Changing a nanobody against a bacterial helix-turn-helix protein

Let's begin with the surface our nanobody covers. The target is a bacterial DNA-binding helix-turn-helix protein, and the site spans several helices and their connecting loops, with a hydrophobic patch of leucines and valines alongside many charged side chains, mostly basic. Nobody has measured binding here: every structure and outcome comes from a predictive model.

Here is the target: MMEMRCIYLHIEKYVAKNIISLCEKRDISKYRLSQLSGISQSSLSRIMTQESLPSLITLEKICVALGVTLSQFFREENPVDLTESQKEILKIWDNLSTKEQETVLAMLRGLQK

And here is the starting nanobody: QVQLQESGGGLVQAGGSLRLSCAASGTINSRDVMGWYRQAPGKERELVAGILSDSFTNYADSVKGRFTISRDNAKNTVYLQMNSLKPEDTAVYYCAVIQFGGSDSSRAKEYWGQGTQVTVSS

Predicted structure:
């Protein structure tokens, strides 16, 4: 029998896990996140160990420092309605410059009918 | 590589205003975080304001309501409008860009300007 993660009852755990995951993906230490976000290391430690839930304002500061919006923070990493090609396009898009994004949009609009 | 050039610093009387600008050369994308940090003599550099998008910003408590960060992605430029300046705002102000690579190039890359002096006299 598979061990089930029946979880959705503790928002503190969900928030802490997402912050830790983002820090690991970005190779950002708790100390560096503290410097970039302006949130104390002790507050970050309590949030990341699930001892406290951040306010939305505090979570916003963390999200800005980690380069995600609040909606992205709570969104599933791979929404079920996207194809694999759509996921790849979004990944490429996110790494383009603003001028390159404008060029791509112009091309796409030119293809529309 | 990103190079950053701050401008707009100077001497101003308390209660006055300044607008800092930071032009970035090189490739900047909409996911890059831009921000302003400041360092007063003998103190550690501290966050002033950060911006991911026009609707998604972060401010230090000491400047909230007085300072406004904005960015112009077409010009790769971030601005800091500083109103109601106080002598304790005196510092060197640094522009920063923090780039997050794709999933396979994970380490955050930080780029910093050389700083611009802001001096607020009483």
């Amino acid at each position: 029998m598979m061990e089930m993660r029946c979880i959705y009852l503790h928002i503190e755990k969900y928030v802490a896990k997402n912050i830790i995951s983002l820090c690991e993906k970005r190779d950002i230490s708790k100390y560096r996140l503290s410097q970039l976000s302006g949130i104390s290391q002790s507050s970050l430690s309590r949030i990341m160990t699930q001892e406290s839930l951040p306010s939305l304002i505090t979570l916003e500061k963390i999200c800005v420092a980690l380069g995600v919006t609040l909606s992205q923070f709570f969104r599933e990493e791979n929404p079920v309605d996207l194809t694999e090609s759509q996921k790849e396009i979004l990944k490429i898009w996110d790494n383009l410059s603003t001028k390159e994004q404008e060029t791509v949009l112009a091309m796409l609009r030119g293809l529309q009918k | 590589q990103v190079q950053l050039q701050e401008s707009g610093g100077g001497l101003v009387q308390a209660g006055g205003s300044l607008r800092l600008s930071c032009a970035a050369s090189g490739t900047i994308n909409s996911r890059d975080v831009m921000g302003w940090y400041r360092q007063a003599p003998g103190k550690e550099r501290e966050l002033v304001a950060g911006i991911l998008s026009d609707s998604f910003t972060n401010y230090a408590d000491s400047v909230k309501g007085r300072f406004t960060i904005s960015r112009d992605n077409a010009k790769n430029t971030v601005y800091l409008q500083m109103n109601s300046l106080k002598p304790e705002d005196t510092a060197v102000y640094y522009c920063a860009v923090i780039q997050f690579g794709g999933s396979d190039s994970s380490r955050a890359k930080e780029y910093w300007g050389q700083g611009t002096q802001v001096t607020v006299s009483s």

Numbering runs sequentially along each chain, without an antibody scheme. At the outset, the binder's CDR1 lies along target residues 94 to 98, CDR2 covers the region around target Val64, and CDR3 reaches target Lys25, Arg26 and Asp27. Every change is in the binder, and we compare each mutant with the parent sequence, meaning the best design so far.

1. Carrying Ser106Glu + Ala108Gly, the binder is predicted to interact far more weakly than the parent sequence, which we keep. In the parent, Ser106 rests against target Lys25, while Ala108 touches target Ile28 and forms a backbone hydrogen bond with target Arg26. Glycine may loosen that stretch, but the mutant has no reliable modelled placement, and we cannot separate the two changes.

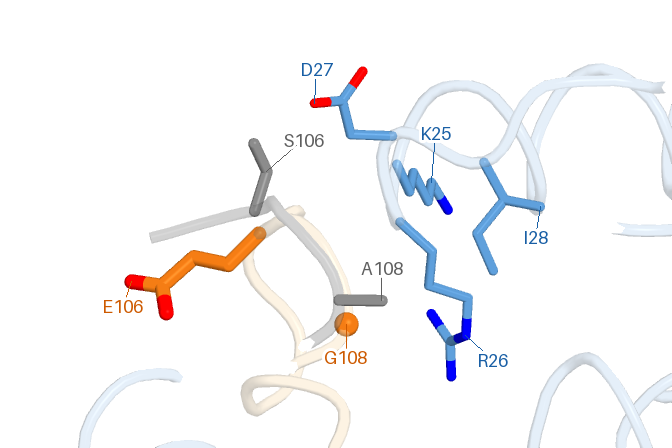
Ser106Glu + Ala108Gly, with old side chains in gray, new ones in orange, and target Lys25, Arg26, Asp27 and Ile28 in blue. The close-ups each come from a single predicted structure, whose polar contacts are dashed; only those that persist from model to model count as bonds in the text.

2. Per the model, Asn29Asp + Leu52Ile probably impairs recognition, so we drop it. Asn29 originally touches target Leu96, and Leu52 lies against target Gly67 and Val68. A charge beside leucine, or a differently branched side chain against that loop, could be unwelcome, though the mutant's position is too uncertain to tell.

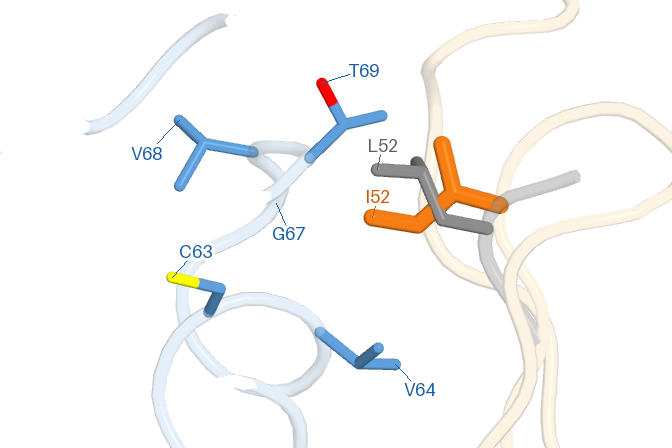
Leu52Ile with target Cys63, Val64, Gly67, Val68 and Thr69.

3. The Gly50Ser + Ile98Pro mutant is expected to bind far less avidly than the parent sequence, and is set aside. In the parent, Gly50 grazes target Val64 and Ile98 meets target Leu36. No dependable complex emerges for the mutant. Proline might distort the base of CDR3, or serine might crowd a tight space.

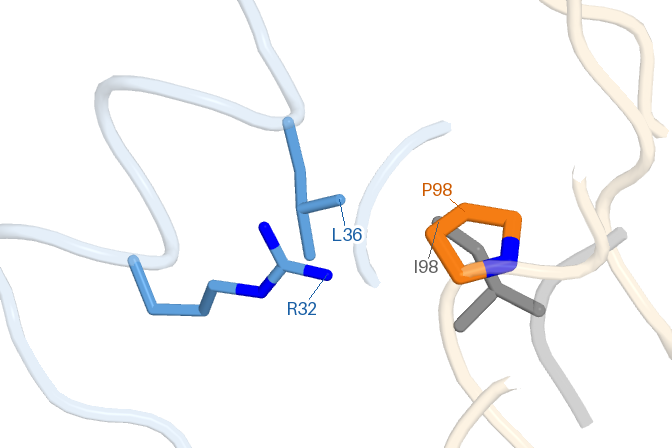
Ile98Pro with target Arg32 and Leu36.

4. With Asn29Phe, the computed interaction about matches that of the parent sequence, which stays. The ring leaves target Leu96 for target Trp93 and Leu105, while binder Arg31 loses touch with target Asp94. The new hydrophobic contacts may simply offset what is given up.

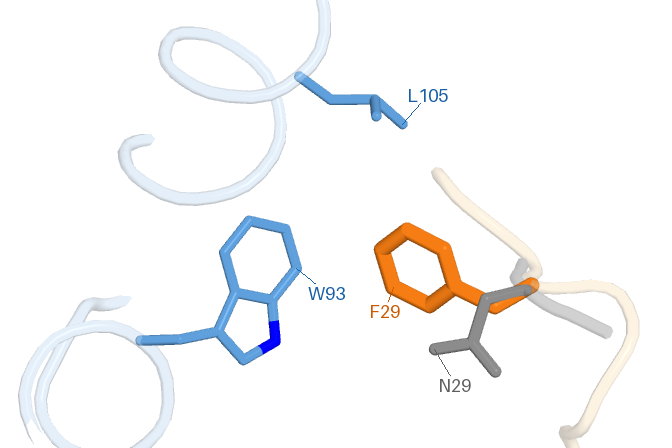
Asn29Phe with target Trp93 and Leu105, the old binder laid onto the new pose.

5. Per the model, Asn29Tyr probably enhances recognition, and this mutant becomes the parent sequence. Tyrosine keeps the contact with target Leu96 and adds Ser97. Binder Asn76 gains a hydrogen bond to target Thr98, although binder Arg31 again leaves target Asp94. Compare phenylalanine: the extra hydroxyl may suit the ring to this partly polar loop.

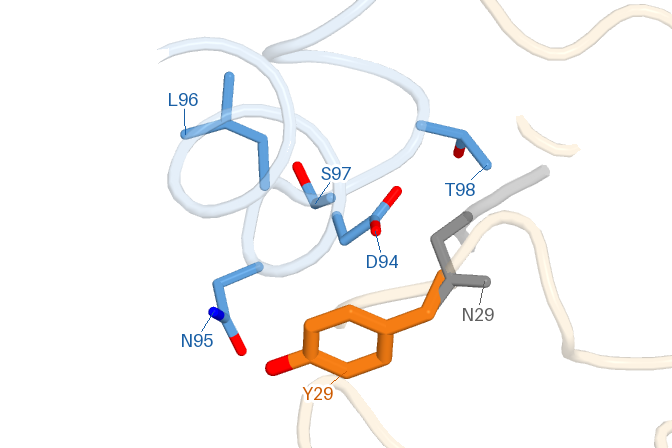
Asn29Tyr with target Asp94 through Thr98.

6. The Asp104Met mutant is predicted to bind less avidly than the parent sequence, so aspartate stays. Asp104 has no consistent partner, whereas methionine touches target Val68 and makes a backbone hydrogen bond to target Arg26. Binder Tyr29 also reaches target Asn95, but binder Asn76 loses its bond to target Thr98. Perhaps removing a negative charge near this basic surface outweighs the added contacts.

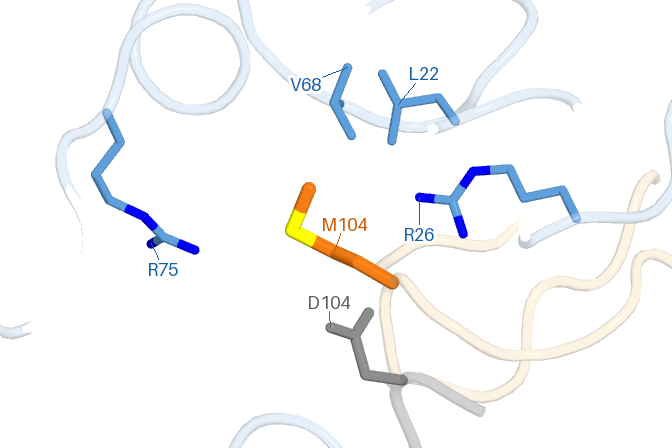
Asp104Met with target Leu22, Arg26, Val68 and Arg75, the old binder laid onto the new pose.

7. Carrying Phe100Tyr, the binder forms a stronger modelled interaction than the parent sequence, and we carry the change forward. The ring still nestles among target Arg26, Ile28, Leu66 and Gly67, and now also touches Ala65 and hydrogen-bonds to its backbone. The hydroxyl seems to add a polar anchor without sacrificing the existing fit.

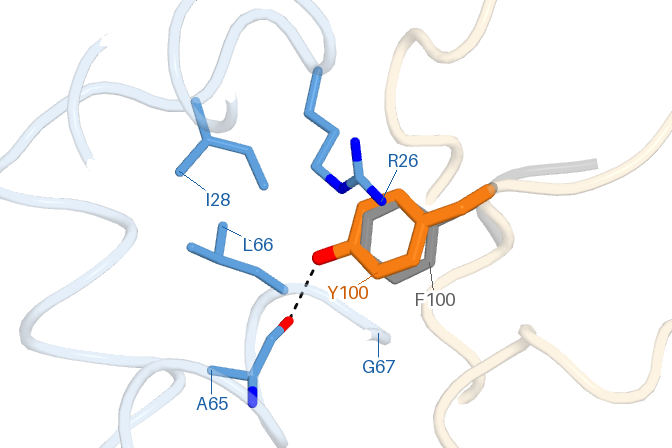
Phe100Tyr with target Arg26, Ile28, Ala65, Leu66 and Gly67.

8. According to the model, Ser55Tyr + Arg107Ile probably impairs recognition, and neither change is kept. Position 55 only brushes target Glu60 with either residue. Isoleucine at 107 still touches target Asp27 but cannot form arginine's salt bridge with it. That loss is a plausible cause, although the tyrosine may contribute.

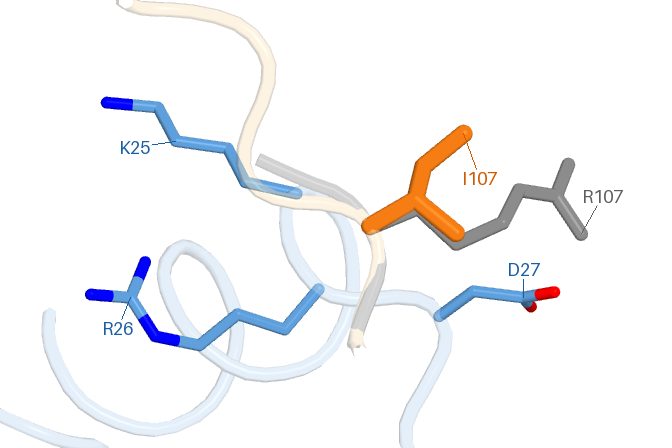
Arg107Ile with target Lys25, Arg26 and Asp27.

9. The Tyr29Ala + Thr57Ser mutant is expected to bind far less avidly than the parent sequence, and we discard it. Alanine loses target Leu96 and Ser97, while position 57 still skims target Glu60 and Val64. Hydrogen bonds also vanish between binder Ile28 and target Thr98, and between binder Asn58 and target Ser37, though binder Leu47 picks up target Gly38. Removing the ring may unseat CDR1, but we cannot clear the serine.

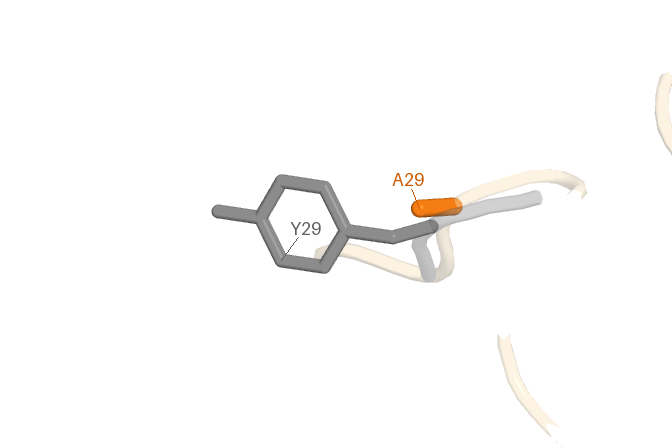
Tyr29Ala, the old binder laid onto the new pose, with no target residue near enough to draw.

10. With Arg107Lys, the predicted interaction roughly matches that of the parent sequence, which remains in place. Lysine touches target Asp27 without arginine's salt bridge, and binder Asn76 slips away from target Lys99. Keeping a positive charge near the aspartate may be enough here.

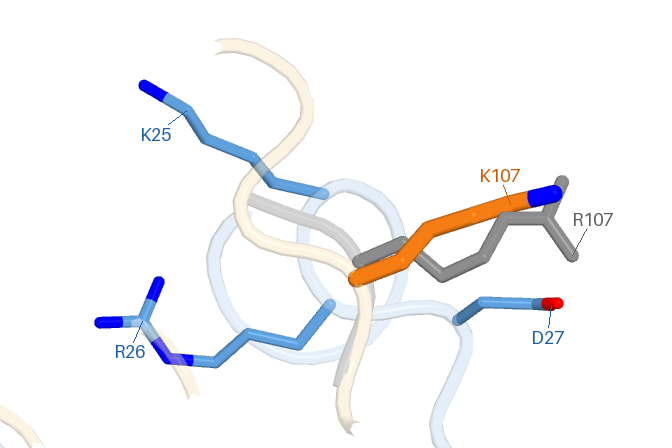
Arg107Lys with target Lys25, Arg26 and Asp27.

11. Per the model, Ile51Lys probably impairs recognition, so isoleucine stays. Both residues hardly reach target Val64. Binder Leu52 gains target Thr69, while binder Asn76 loses its hydrogen bond to target Thr98. This isoleucine usually faces a nanobody's core, so a charge could disturb the support beneath CDR2.

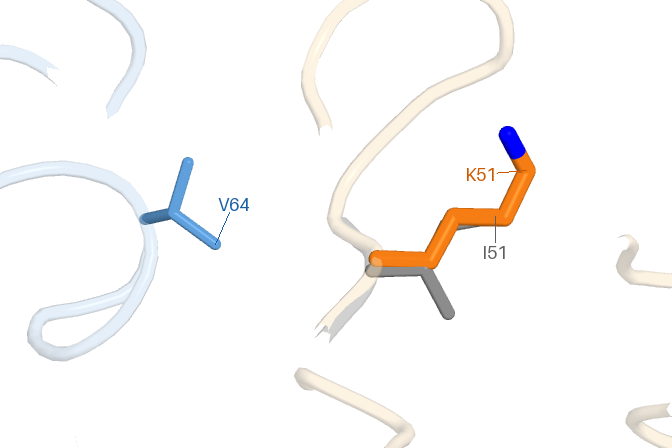
Ile51Lys with target Val64.

12. The Ile98Leu mutant is computed to bind less avidly than the parent sequence and goes no further. Either isomer contacts target Leu36. Binder Arg31, Phe56 and Ala108 even gain contacts, with target Asn95, Val68 and Arg26 respectively. The contacts do not explain this result.

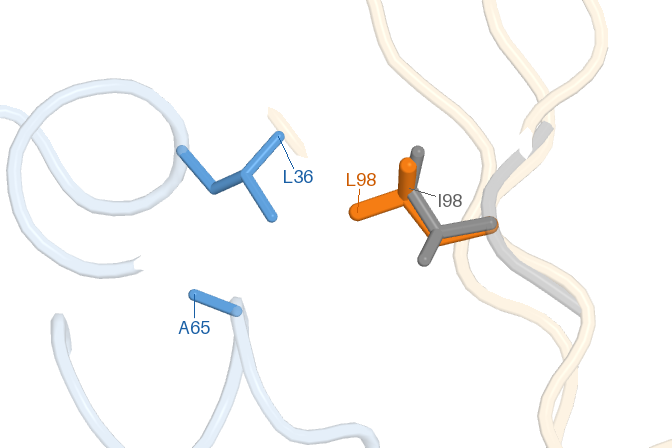
Ile98Leu with target Leu36 and Ala65.

13. Carrying Tyr29Ser, the binder has a weaker predicted interaction than the parent sequence, so we keep tyrosine. Serine gives up target Leu96 and Ser97. Binder Ile28 and Asn76 each lose a hydrogen bond to target Thr98, and Asn76 also leaves target Lys99. Apparently a hydroxyl is not enough without the ring's reach.

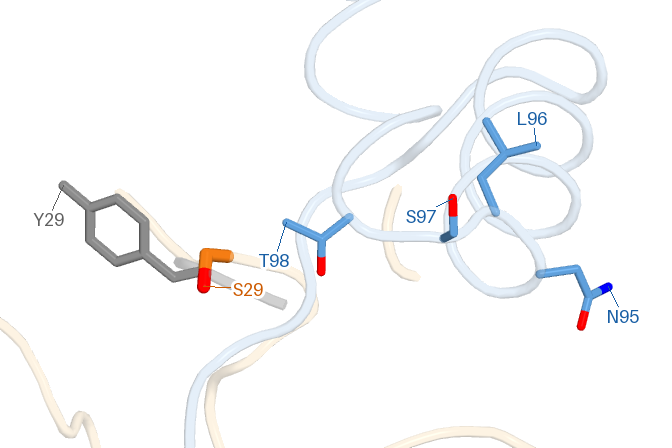
Tyr29Ser with target Asn95, Leu96, Ser97 and Thr98.

14. In the model, Thr57Tyr probably leaves recognition intact, and the parent sequence stands. Like threonine, tyrosine only grazes target Glu60 and Val64. Binder Phe56 gains target Val68, while binder Asn58 loses its bond to target Ser37 and binder Asn76 leaves target Lys99. The ring seems to find little to hold.

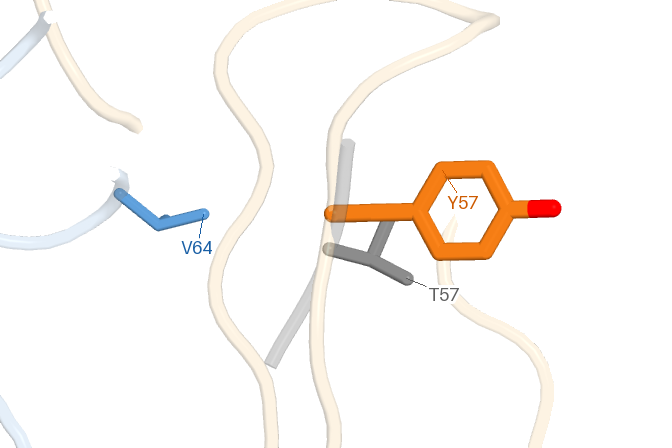
Thr57Tyr with target Val64.

15. The Ser106Glu + Arg107Lys mutant is expected to bind more avidly than the parent sequence, and replaces it. Where serine merely brushes target Lys25 and Arg26, glutamate forms a salt bridge with Arg26, and lysine preserves the bridge to target Asp27. Since Arg107Lys alone makes little difference, the gain likely needs the glutamate. That also casts suspicion on Ala108Gly in our first mutant, although the background differs.

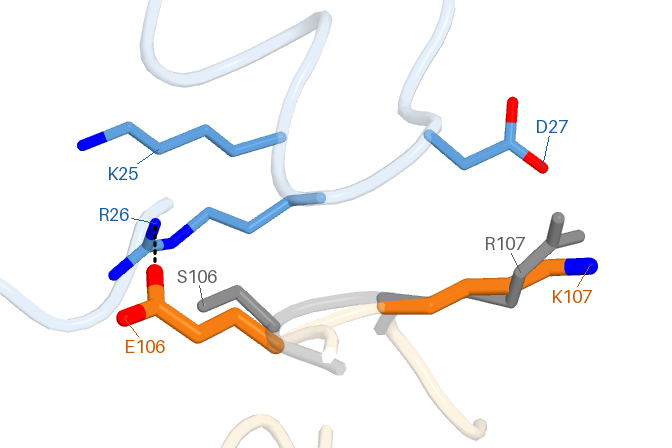
Ser106Glu + Arg107Lys with target Lys25, Arg26 and Asp27.

16. With Ser105Asn, the modelled interaction is stronger than that of the parent sequence, and we adopt the change. Serine just reaches target Lys25, and asparagine has no lasting target contact at all. But look next door: binder Ser103 and Asp104 now hydrogen-bond to target Asn95, while binder Tyr37 loses its packing against target Leu36. The benefit may be indirect, through the shape of CDR3.

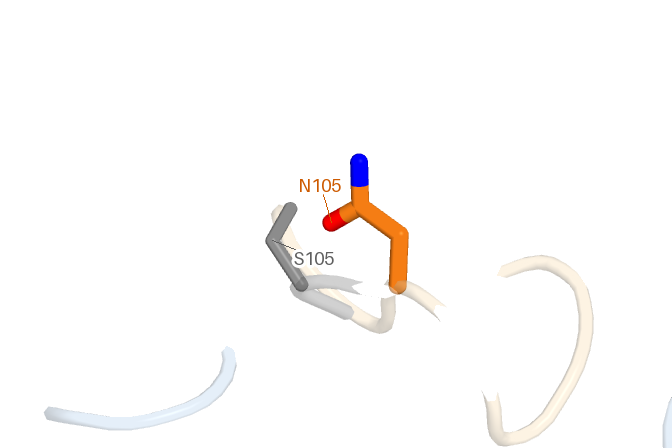
Ser105Asn, with no target residue near enough to draw.

17. Per the model, Lys107Arg probably impairs recognition, so lysine stays. Both residues form a salt bridge with target Asp27. With arginine, binder Ser30 bonds to target Gln101 and binder Tyr37 regains target Leu36, but binder Ser103 and Asp104 lose their hydrogen bonds to target Asn95. Lysine and arginine are interchangeable in mutant 10, so the preference probably depends on the surrounding loop.

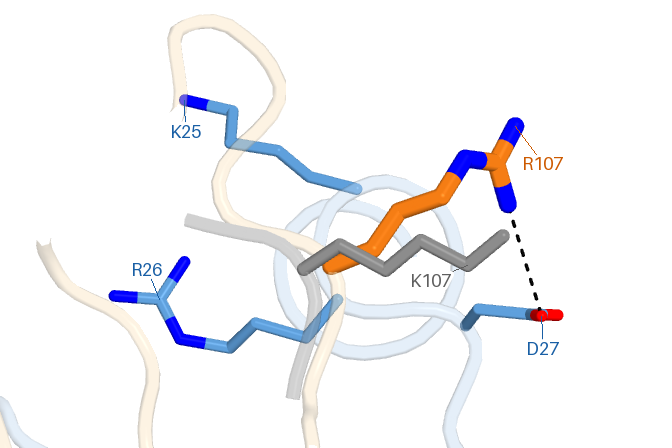
Lys107Arg with target Lys25, Arg26 and Asp27.

The best design overall is therefore mutant 16, carrying Asn29Tyr + Phe100Tyr + Ser105Asn + Ser106Glu + Arg107Lys. It is predicted to bind far better than the starting nanobody, with a confidently modelled interface.

Here is its sequence: QVQLQESGGGLVQAGGSLRLSCAASGTIYSRDVMGWYRQAPGKERELVAGILSDSFTNYADSVKGRFTISRDNAKNTVYLQMNSLKPEDTAVYYCAVIQYGGSDNEKAKEYWGQGTQVTVSS

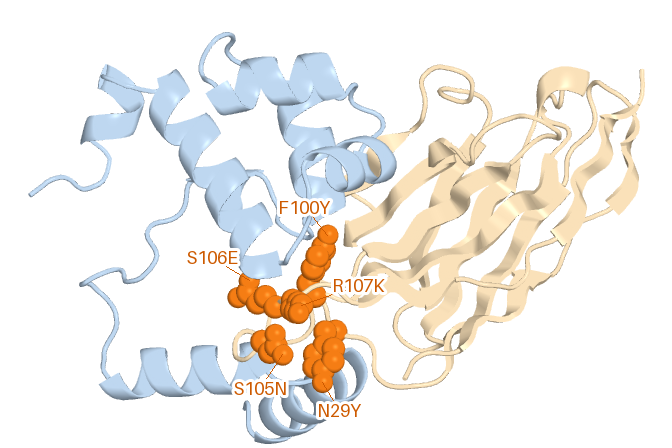
The whole final complex, with the target pale blue, the binder pale orange, and side chains that differ from the start as orange spheres.

So what does this target want? The predictions favor tyrosine at binder position 29, against target Leu96 and Ser97, and at 100, within hydrogen-bonding reach of the target's Ala65 backbone. They favor complementary charges along CDR3: Asp104 for target Lys91, Glu106 for target Lys25 and Arg26, and Lys107 for target Asp27, with Asn105 apparently helping the loop meet target Asn95.

Retained residues carry the rest of the modelled interface. The binder's hydrophobic Leu52 and Phe56 cover the region around target Val64 and Val68, and its Ile98 meets target Leu36. Binder Asp61 and Glu110 pair with target Lys61 and Arg32, while the backbones of binder Ile28 and Ala108 hold target Thr98 and Arg26.

The predictions argue against small residues at 29, lysine at 51, leucine at 98, methionine at 104, and arginine at 107 in the final loop. They also discourage proline at 98, isoleucine at 107 and glycine at 108, though we see each of those only alongside another change.